# Mutating a minibinder against a Bacillaceae phosphatidic acid phosphatase type 2/haloperoxidase domain-containing protein

Target sequence: MDKKLFLLINQLANKSVWMDRMMIYASNELRFLYPLAVCMLWIRKPKKIKIPSETLVSVLMCMLISNAIKKVKDLPRPFITRKANVLLTSKEDSSYISKHTILAFAVSTTIYLYNKGLGIFMYGFSTLIGISRVWTGVHYPFDILRSALLGSVVSIGFNRIMKKKGKWY

Starting minibinder: SELKKMIKKFIKFLKKEIKTASPLEKIFLKFNLKRAKKYLKKADEEEDEEFYEYAKYFVLIVLPFYLIAKSAN

Modelled complex:
């Protein structure tokens, strides 16, 4: 199933220069949108560090969890074990978790919990980032789904902890 | 002061990174460079203890955010 879904999406690569550029842009450039969005929420109340600090901790937790899972689950990237359209240079570490995707969804989830409109907007870009990882040949679709769910769950869990402590602020 | 030194180092870092920044990266860097210059000016005006704390957190939060975003590939 996962390999078939990979082929369905990846076979679309190298057909349109415009679509390929959009997917490369999503993977390489859109990552800077996330800290910018957090800073824009923060600038309205610069003395309040709850949102930016919660986001930073969630990101760090996701990075640690991702690294730990990759050490235990050793799944080769699509471009290592199969013929694929590869549009990006990528690390050859485990495919099991997408760092781009887990961080994008973690930040999107935190933003959503503080500002639903902006959060929905950021989820749209996070989904595009996830799809771009499959399109460019560096992850399987289930890697993306797994990363999206894990990132979201980590941020929800930490938000609940912070709201409990926020009664003291 | 130690706060002024830290903010000046951060400004120098941001100016350096802007020179080679991609378009969206540059928007983020310029946005925070403007904030950093404002904090430096207020530090010269000898703001209260509360100011020093949130100016310190500005640097300590923004820098890791940038480094994490830059390192993702």
């Amino acid at each position: 199933m996962d390999k078939k879904l990979f082929l369905l999406i990846n076979q679309l690569a190298n057909k349109s220069v415009w679509m390929d550029r959009m997917m490369i842009y999503a993977s390489n450039e859109l990552r800077f949108l996330y800290p910018l969005a957090v800073c824009m929420l923060w600038i309205r109340k610069p003395k309040k560090i709850k949102i930016p600090s919660e986001t930073l901790v969630s990101v760090l937790m996701c990075m640690l969890i991702s690294n730990a899972i990759k050490k235990v689950k050793d799944l080769p990237r699509p471009f290592i074990t199969r013929k694929a359209n590869v549009l990006l240079t990528s690390k050859e570490d485990s495919s099991y978790i997408s760092k781009h995707t887990i961080l994008a969804f973690a930040v999107s989830t935190t933003i959503y919990l503080y500002n639903k409109g902006l959060g929905i907007f950021m989820y749209g870009f996070s989904t595009l980032i996830g799809i771009s990882r499959v399109w460019t040949g560096v992850h399987y679709p289930f890697d993306i789904l797994r990363s999206a769910l894990l990132g979201s769950v980590v941020s929800i869990g930490f938000n609940r902890i912070m709201k409990k402590k926020g009664k003291w602020y | 002061s130690e706060l002024k030194k830290m903010i000046k180092k951060f400004i120098k870092f941001l100016k350096k990174e802007i020179k080679t920044a991609s378009p969206l990266e540059k928007i983020f860097l310029k946005f925070n460079l403007k904030r950093a210059k404002k904090y430096l000016k207020k530090a010269d005006e000898e703001e209260d203890e509360e100011f020093y704390e949130y100016a310190k957190y500005f640097v300590l939060i923004v820098l890791p955010f940038y480094l994490i975003a830059k390192s993702a590939n």

All structures and binding effects here are model predictions, and experiments could show something different.

## Phe31→Trp/Glu50→Ala

On the binder's second helix, Phe31 rests against target Leu36, Cys39 and Ile43; on its third, Glu50 forms a salt bridge with target Lys47. Mutating both is predicted to weaken binding greatly. Trp31 adds target Met40 to its contacts, but Ala50 has no steady partner and nearby packing rearranges. Either the extra bulk or the missing charge could be responsible.

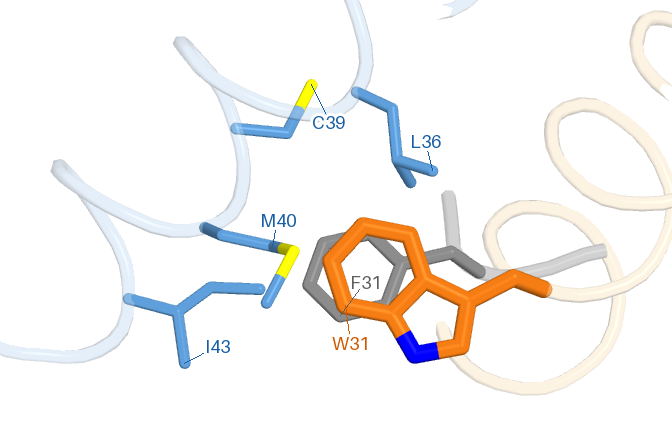
Phe31→Trp beside target Leu36, Cys39, Met40 and Ile43, with the old side chain gray, the new one orange and target residues blue. In every panel, a dashed line is a polar contact in that particular model; the discussion ignores those that don't recur across predictions.

## Tyr54→Phe/Phe58→Leu/Ala69→Lys

Along the binder's third helix, Tyr54 touches target Lys47 and Phe58 touches target Trp42, while Ala69 meets target Phe32 and makes a backbone hydrogen bond to target Arg31. The predicted effect is strongly negative, with no reliable binding mode. A lysine so near the target's arginine may be unfavorable, but any of these mutations could contribute.

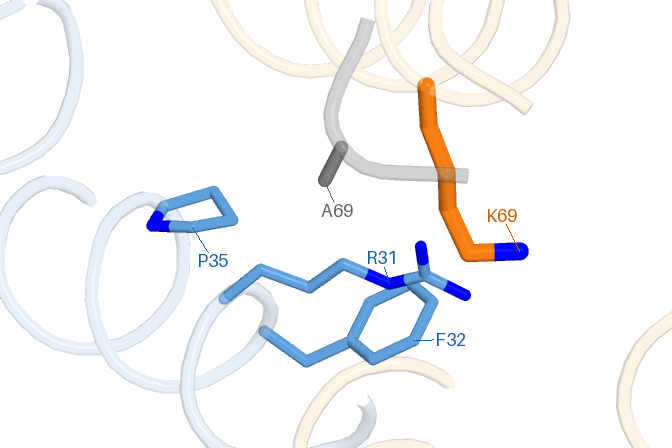
Ala69→Lys overlaid on the template's pose, near target Arg31, Phe32 and Pro35.

## Tyr66→Lys/Lys70→Arg

Binder Tyr66 and Lys70, a helical turn apart, both lean on target Phe32. This candidate is predicted to be very damaging and cannot be placed confidently on the target. Trading an aromatic partner of Phe32 for a charge seems likelier to hurt than the conservative arginine swap, though neither is tested alone.

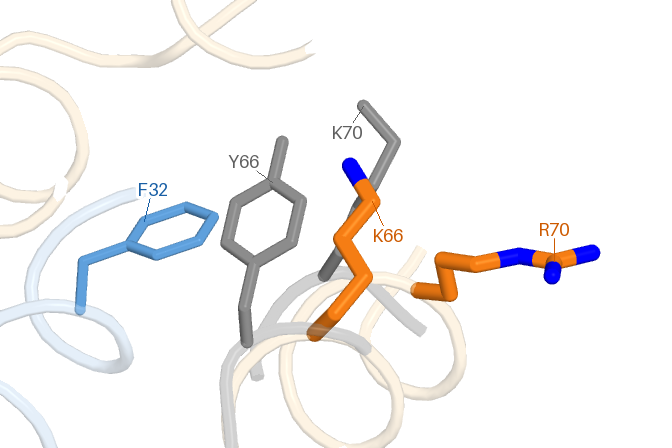
Tyr66→Lys and Lys70→Arg overlaid on the template's pose, beside target Phe32.

## Leu24→Gln/Phe31→Leu/Glu50→Lys

Binder Leu24, early in the second helix, nestles among target Glu29, Leu30, Phe32 and Leu33. Binder Phe31 covers the target's Leu36 patch, and binder Glu50 pairs with target Lys47. The modelled interface deteriorates sharply, leaving no trustworthy arrangement. Added polarity in a greasy site, a smaller side chain and a reversed charge are all plausible causes.

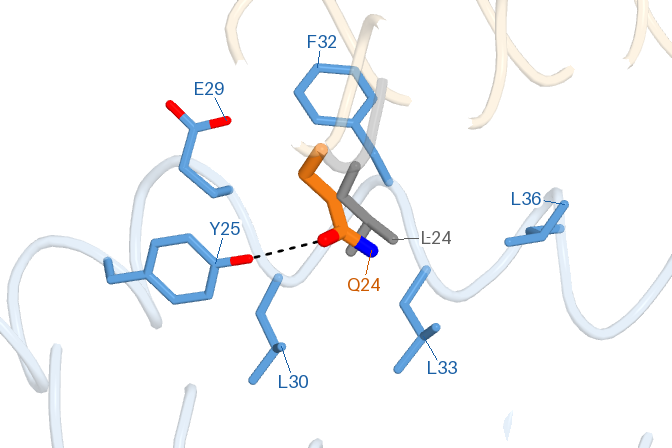
Leu24→Gln among target Tyr25, Glu29, Leu30, Phe32, Leu33 and Leu36.

## Phe31→Trp

Here only binder Phe31 changes, at its site against target Leu36, Cys39 and Ile43. The mutation is predicted to weaken binding substantially. Trp31 loses target Ile43, binder Arg35 and Phe58 come away from target Trp42, and binder Glu50 stops packing against target Lys47. Tryptophan is therefore costly even without Glu50→Ala, probably because its larger ring disturbs how the helices sit together.

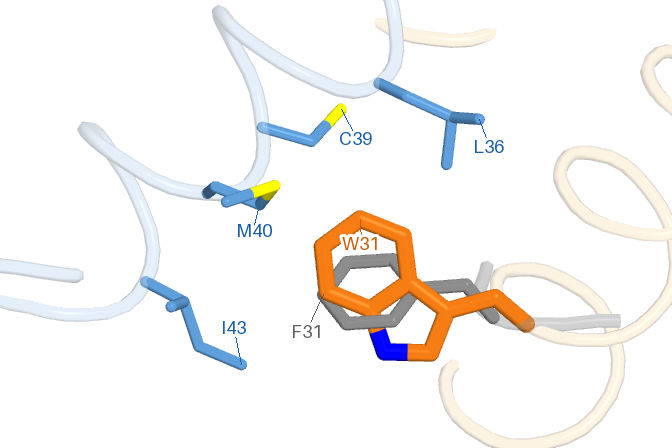
Phe31→Trp with target Leu36, Cys39, Met40 and Ile43.

## Ile27→Phe/Glu50→Arg

Ile27 in the binder's second helix only grazes target Leu36, while binder Glu50 holds the salt bridge to target Lys47. The predicted effect is negative. Phe27 makes fuller contact with Leu36, but Arg50 finds no lasting partner and binder Val62 leaves target Trp42. The lost charge pairing may outweigh the new packing.

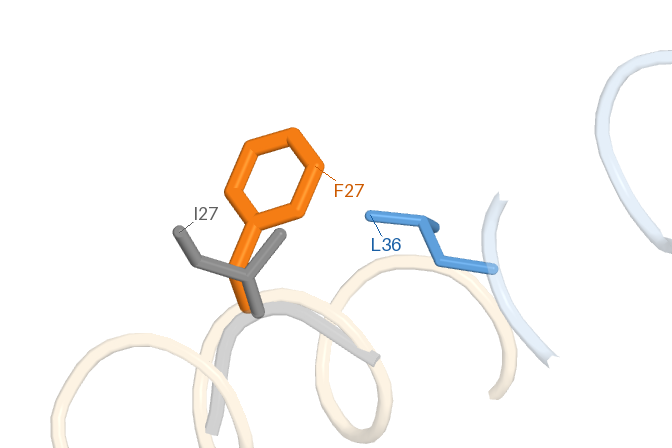
Ile27→Phe next to target Leu36.

## Ala69→Leu

Binder Ala69 touches target Phe32 and bonds through its backbone to target Arg31. Leucine is predicted to be tolerated, with no clear gain, so the starting design remains the template. Leu69 exchanges those contacts for target Pro35 and Leu103. Binder Phe65 gains target Val107 but loses target Pro52 and Leu56. There seems to be room for a larger hydrophobe, with gains and losses cancelling.

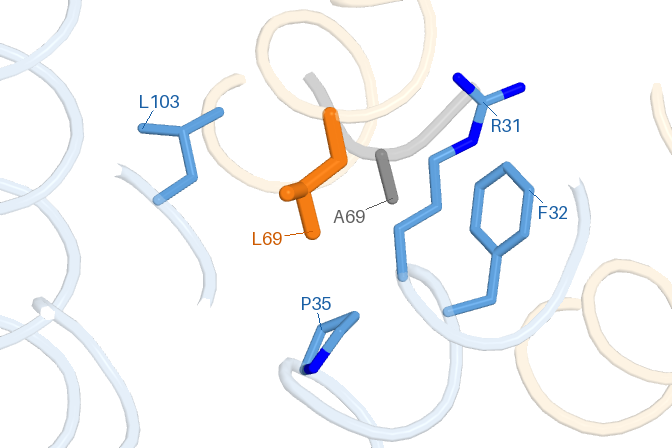
Ala69→Leu among target Arg31, Phe32, Pro35 and Leu103.

## Asp48→Ser/Tyr54→Glu

Asp48 lies in a binder loop without steady target contact, and binder Tyr54 lies against target Lys47. The modelled interface improves, and this candidate becomes the template. Ser48 stays off the target, while Glu54 now touches target Pro46. An acid may suit this lysine-rich target loop, although no new salt bridge appears and the serine could also contribute.

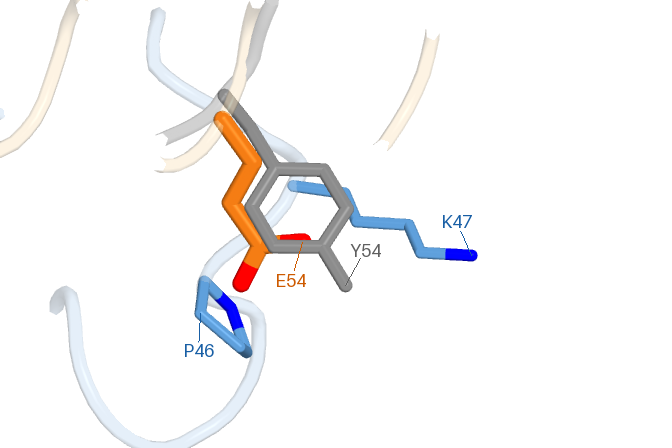
Tyr54→Glu near target Pro46 and Lys47.

## Glu54→Tyr/Phe65→Tyr

Binder Glu54 touches target Pro46, and binder Phe65, on the third helix, sits among target Pro35, Val38, Pro52, Thr55 and Leu56. The pair is predicted to weaken binding. Tyr54 returns to target Lys47, and Tyr65 hydrogen-bonds to the target backbone at Pro52 and Leu56. However, binder Glu25 loses its backbone bond to target Glu29, and binder Val62 leaves target Trp42. Burying a hydroxyl may cost more than it returns, though the reversion at 54 could also explain the decline.

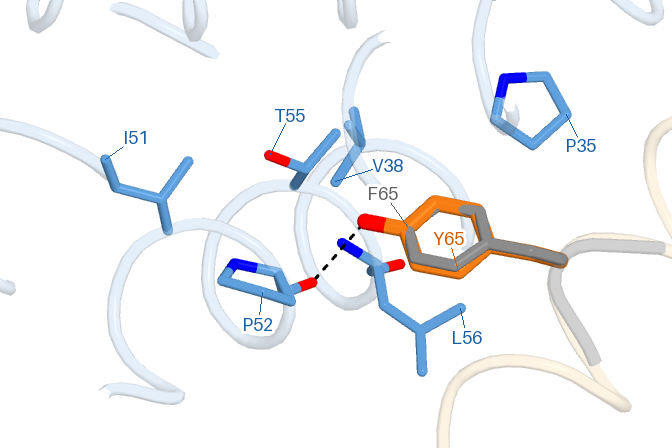
Phe65→Tyr among target Pro35, Val38, Ile51, Pro52, Thr55 and Leu56.

## Ala72→Met

At the end of the binder's third helix, Ala72 offers only a backbone hydrogen bond, in this template to target His100. Methionine is predicted to be advantageous and is carried forward. Met72 packs against target Arg31, Lys99, His100 and Leu103, and its backbone bond moves to Arg31. The longer side chain probably covers surface that alanine cannot reach, including the nonpolar stems of the basic residues.

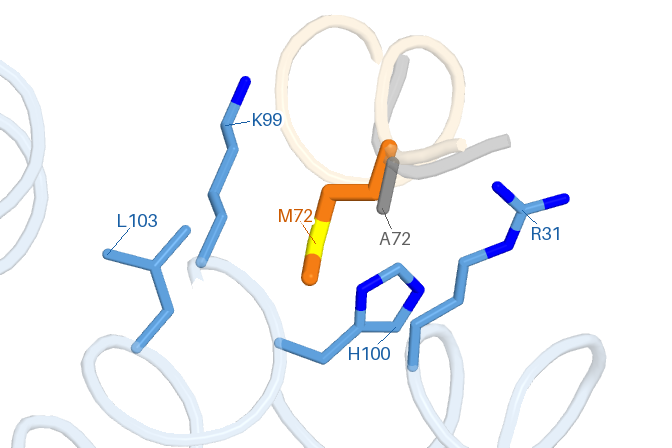
Ala72→Met with target Arg31, Lys99, His100 and Leu103.

## Glu47→Pro/Tyr52→Glu

Neither binder Glu47, in a loop, nor binder Tyr52, in the third helix, consistently touches the target. The predicted effect is neutral, and the template is unchanged. Both replacements also stay off the interface, which likely explains why they matter so little.

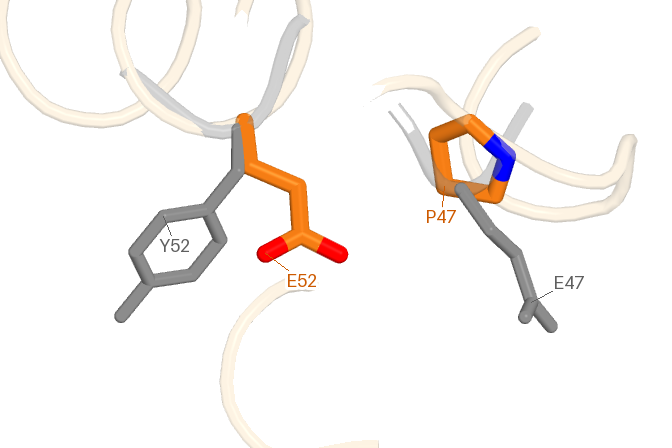
Glu47→Pro and Tyr52→Glu, with no target residue close enough to draw.

## Glu25→Tyr/Val62→Ile/Phe65→His

Binder Glu25, on the second helix, touches target Phe32 and makes a backbone bond to target Glu29. Binder Val62 meets target Trp42, and binder Phe65 fills the pocket between target Pro35 and Leu56. This combination is predicted to be highly damaging. Tyr25 keeps only Phe32, and Ile62 shifts to target Cys39 and Pro52. His65 hydrogen-bonds to target Thr55 and the Pro52 backbone but loses target Val38. As with tyrosine, a more polar ring may suit this pocket poorly, though its effect is not isolated.

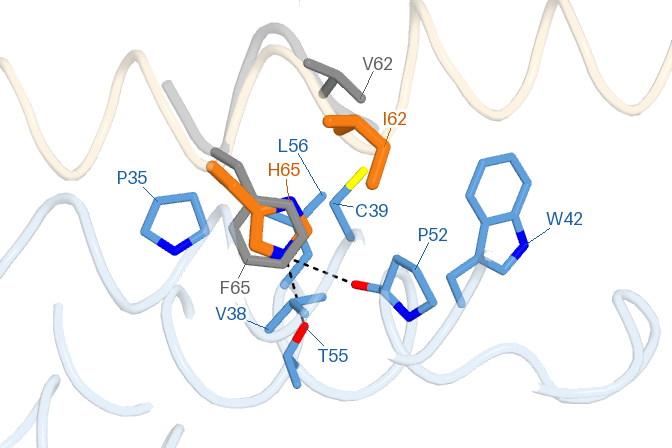
Phe65→His and Val62→Ile with target Pro35, Val38, Cys39, Trp42, Pro52, Thr55 and Leu56.

## Lys15→Glu/Ala69→Val/Met72→Ile

Lys15, on the binder's first helix, has no steady target contact. Binder Ala69 meets target Arg31 and Phe32, and binder Met72 spans target Arg31, Lys99, His100 and Leu103. These mutations are predicted to strengthen binding, and all enter the template.

Val69 keeps the backbone bond to Arg31 and the Phe32 contact that leucine gave up, while also reaching target Pro35 and Leu103. Ile72 retains its packing against the first three of methionine's partners, and Glu15 stays off the interface. Compact branched side chains may fit this end well, but the credit cannot be divided.

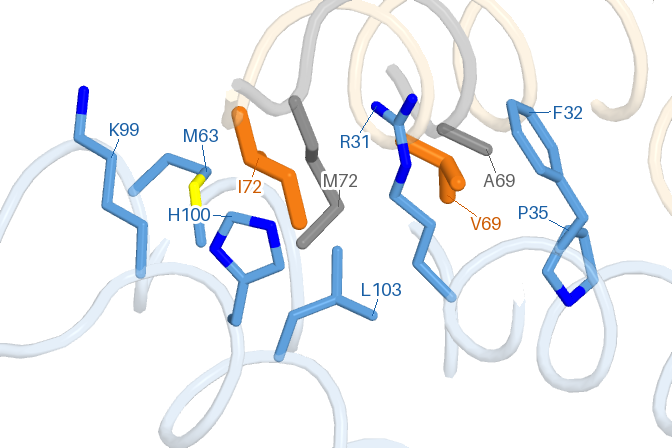
Ala69→Val and Met72→Ile with target Arg31, Phe32, Pro35, Met63, Lys99, His100 and Leu103.

## Glu25→Ile/Phe31→Met/Glu54→Ala

Binder Glu25 touches target Phe32, binder Phe31 covers target Leu36, Cys39 and Ile43, and binder Glu54 meets target Pro46. The modelled interface deteriorates markedly. Ile25 and Met31 keep the same partners, but Ala54 loses contact, and hydrogen bonds from binder Leu24 to target Glu29 and from binder Asn73 to target His100 disappear. The contacts do not reveal which mutation drives so large a drop.

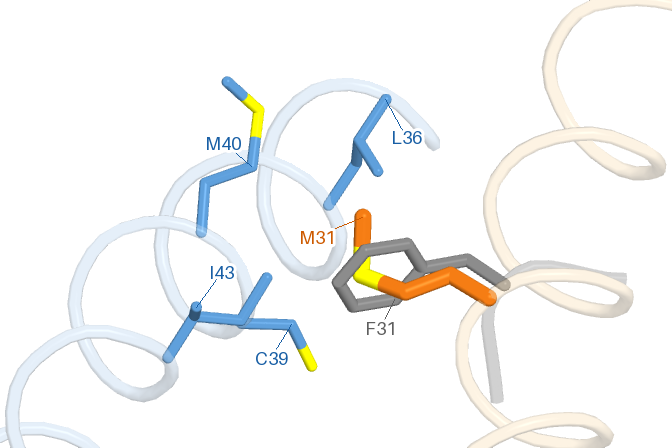
Phe31→Met beside target Leu36, Cys39, Met40 and Ile43.

## Glu25→Asp/Glu54→Leu/Tyr66→Ala

Binder Glu25 and Tyr66 both contact target Phe32, while binder Glu54 touches target Pro46. The predicted effect is severely negative, and no dependable complex emerges. Shortening two partners of Phe32 may leave its ring poorly covered, and losing the acid at 54 could add to the cost.

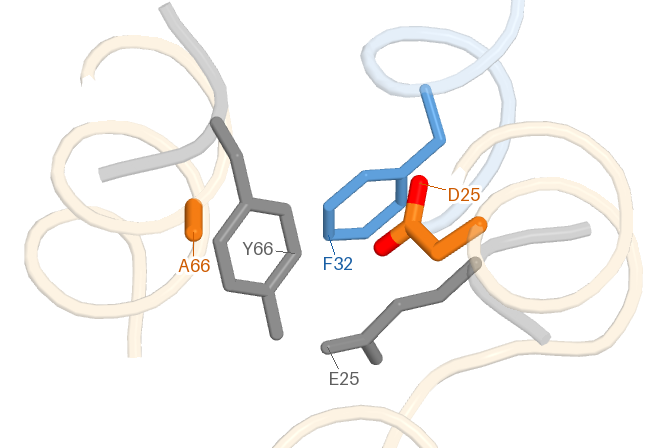
Glu25→Asp and Tyr66→Ala overlaid on the template's pose, near target Phe32.

## Leu24→Ile/Asn73→Ser

Binder Leu24 lies among target Glu29, Leu30, Phe32 and Leu33, and the binder's terminal Asn73 touches target Arg31 and hydrogen-bonds to target His100. The mutations are predicted to be tolerated without improving on the template, so they are not kept. Ile24 swaps target Leu33 for Tyr25 and retains its backbone bond to Glu29, while Ser73 only brushes the target. Preserving the hydrophobe at 24 may matter more than the terminal contacts.

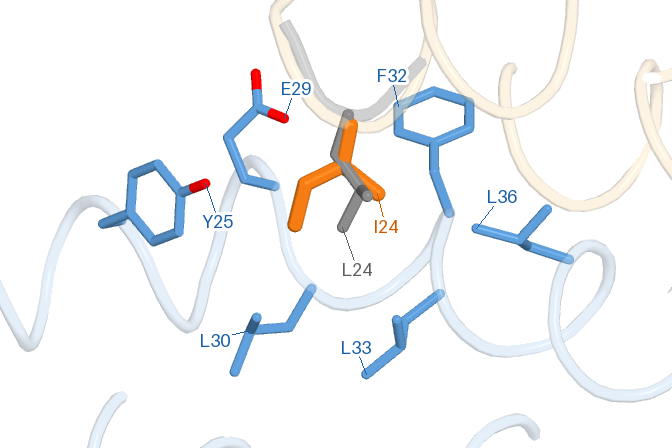
Leu24→Ile among target Tyr25, Glu29, Leu30, Phe32, Leu33 and Leu36.

## The resulting design and what the target wants

The best design carries Lys15→Glu/Asp48→Ser/Tyr54→Glu/Ala69→Val/Ala72→Ile. Its interface is modelled confidently, and it is predicted to bind far better than the start.

Final sequence: SELKKMIKKFIKFLEKEIKTASPLEKIFLKFNLKRAKKYLKKADEEESEEFYEEAKYFVLIVLPFYLIVKSIN

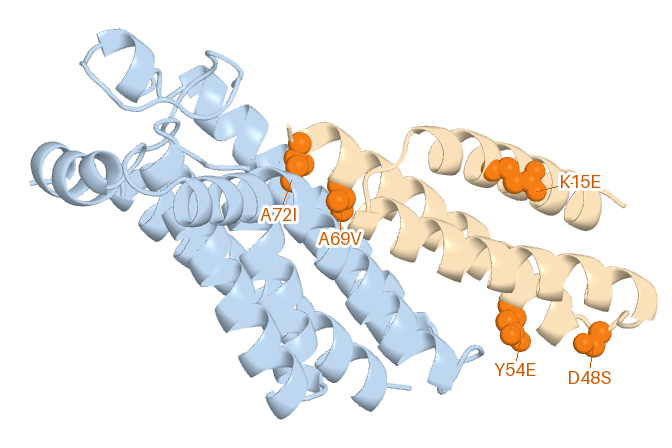
The final complex, with the target pale blue, the binder pale orange and side chains that differ from the start as orange spheres.

The predictions favor a largely hydrophobic face on the binder's second and third helices. They support leucine or isoleucine at binder position 24 near target Leu30, phenylalanine at 31 against target Leu36, Cys39 and Ile43, phenylalanine at 65 between target Pro35 and Leu56, and tyrosine at 66 against target Phe32. Binder Phe28, Ile61 and Ile68 extend that face, though they are never varied.

Near target Arg31, His100 and Leu103, the models favor valine at binder position 69 and methionine or isoleucine at 72. Beside the target loop holding Pro46 and Lys47, they favor glutamates at binder positions 50 and 54.

The clearest thing to avoid is tryptophan at binder position 31. Polar rings at 65, replacing Glu25 or Tyr66, and removing or reversing the charge at 50 also accompany weaker predicted binding, although always alongside other mutations.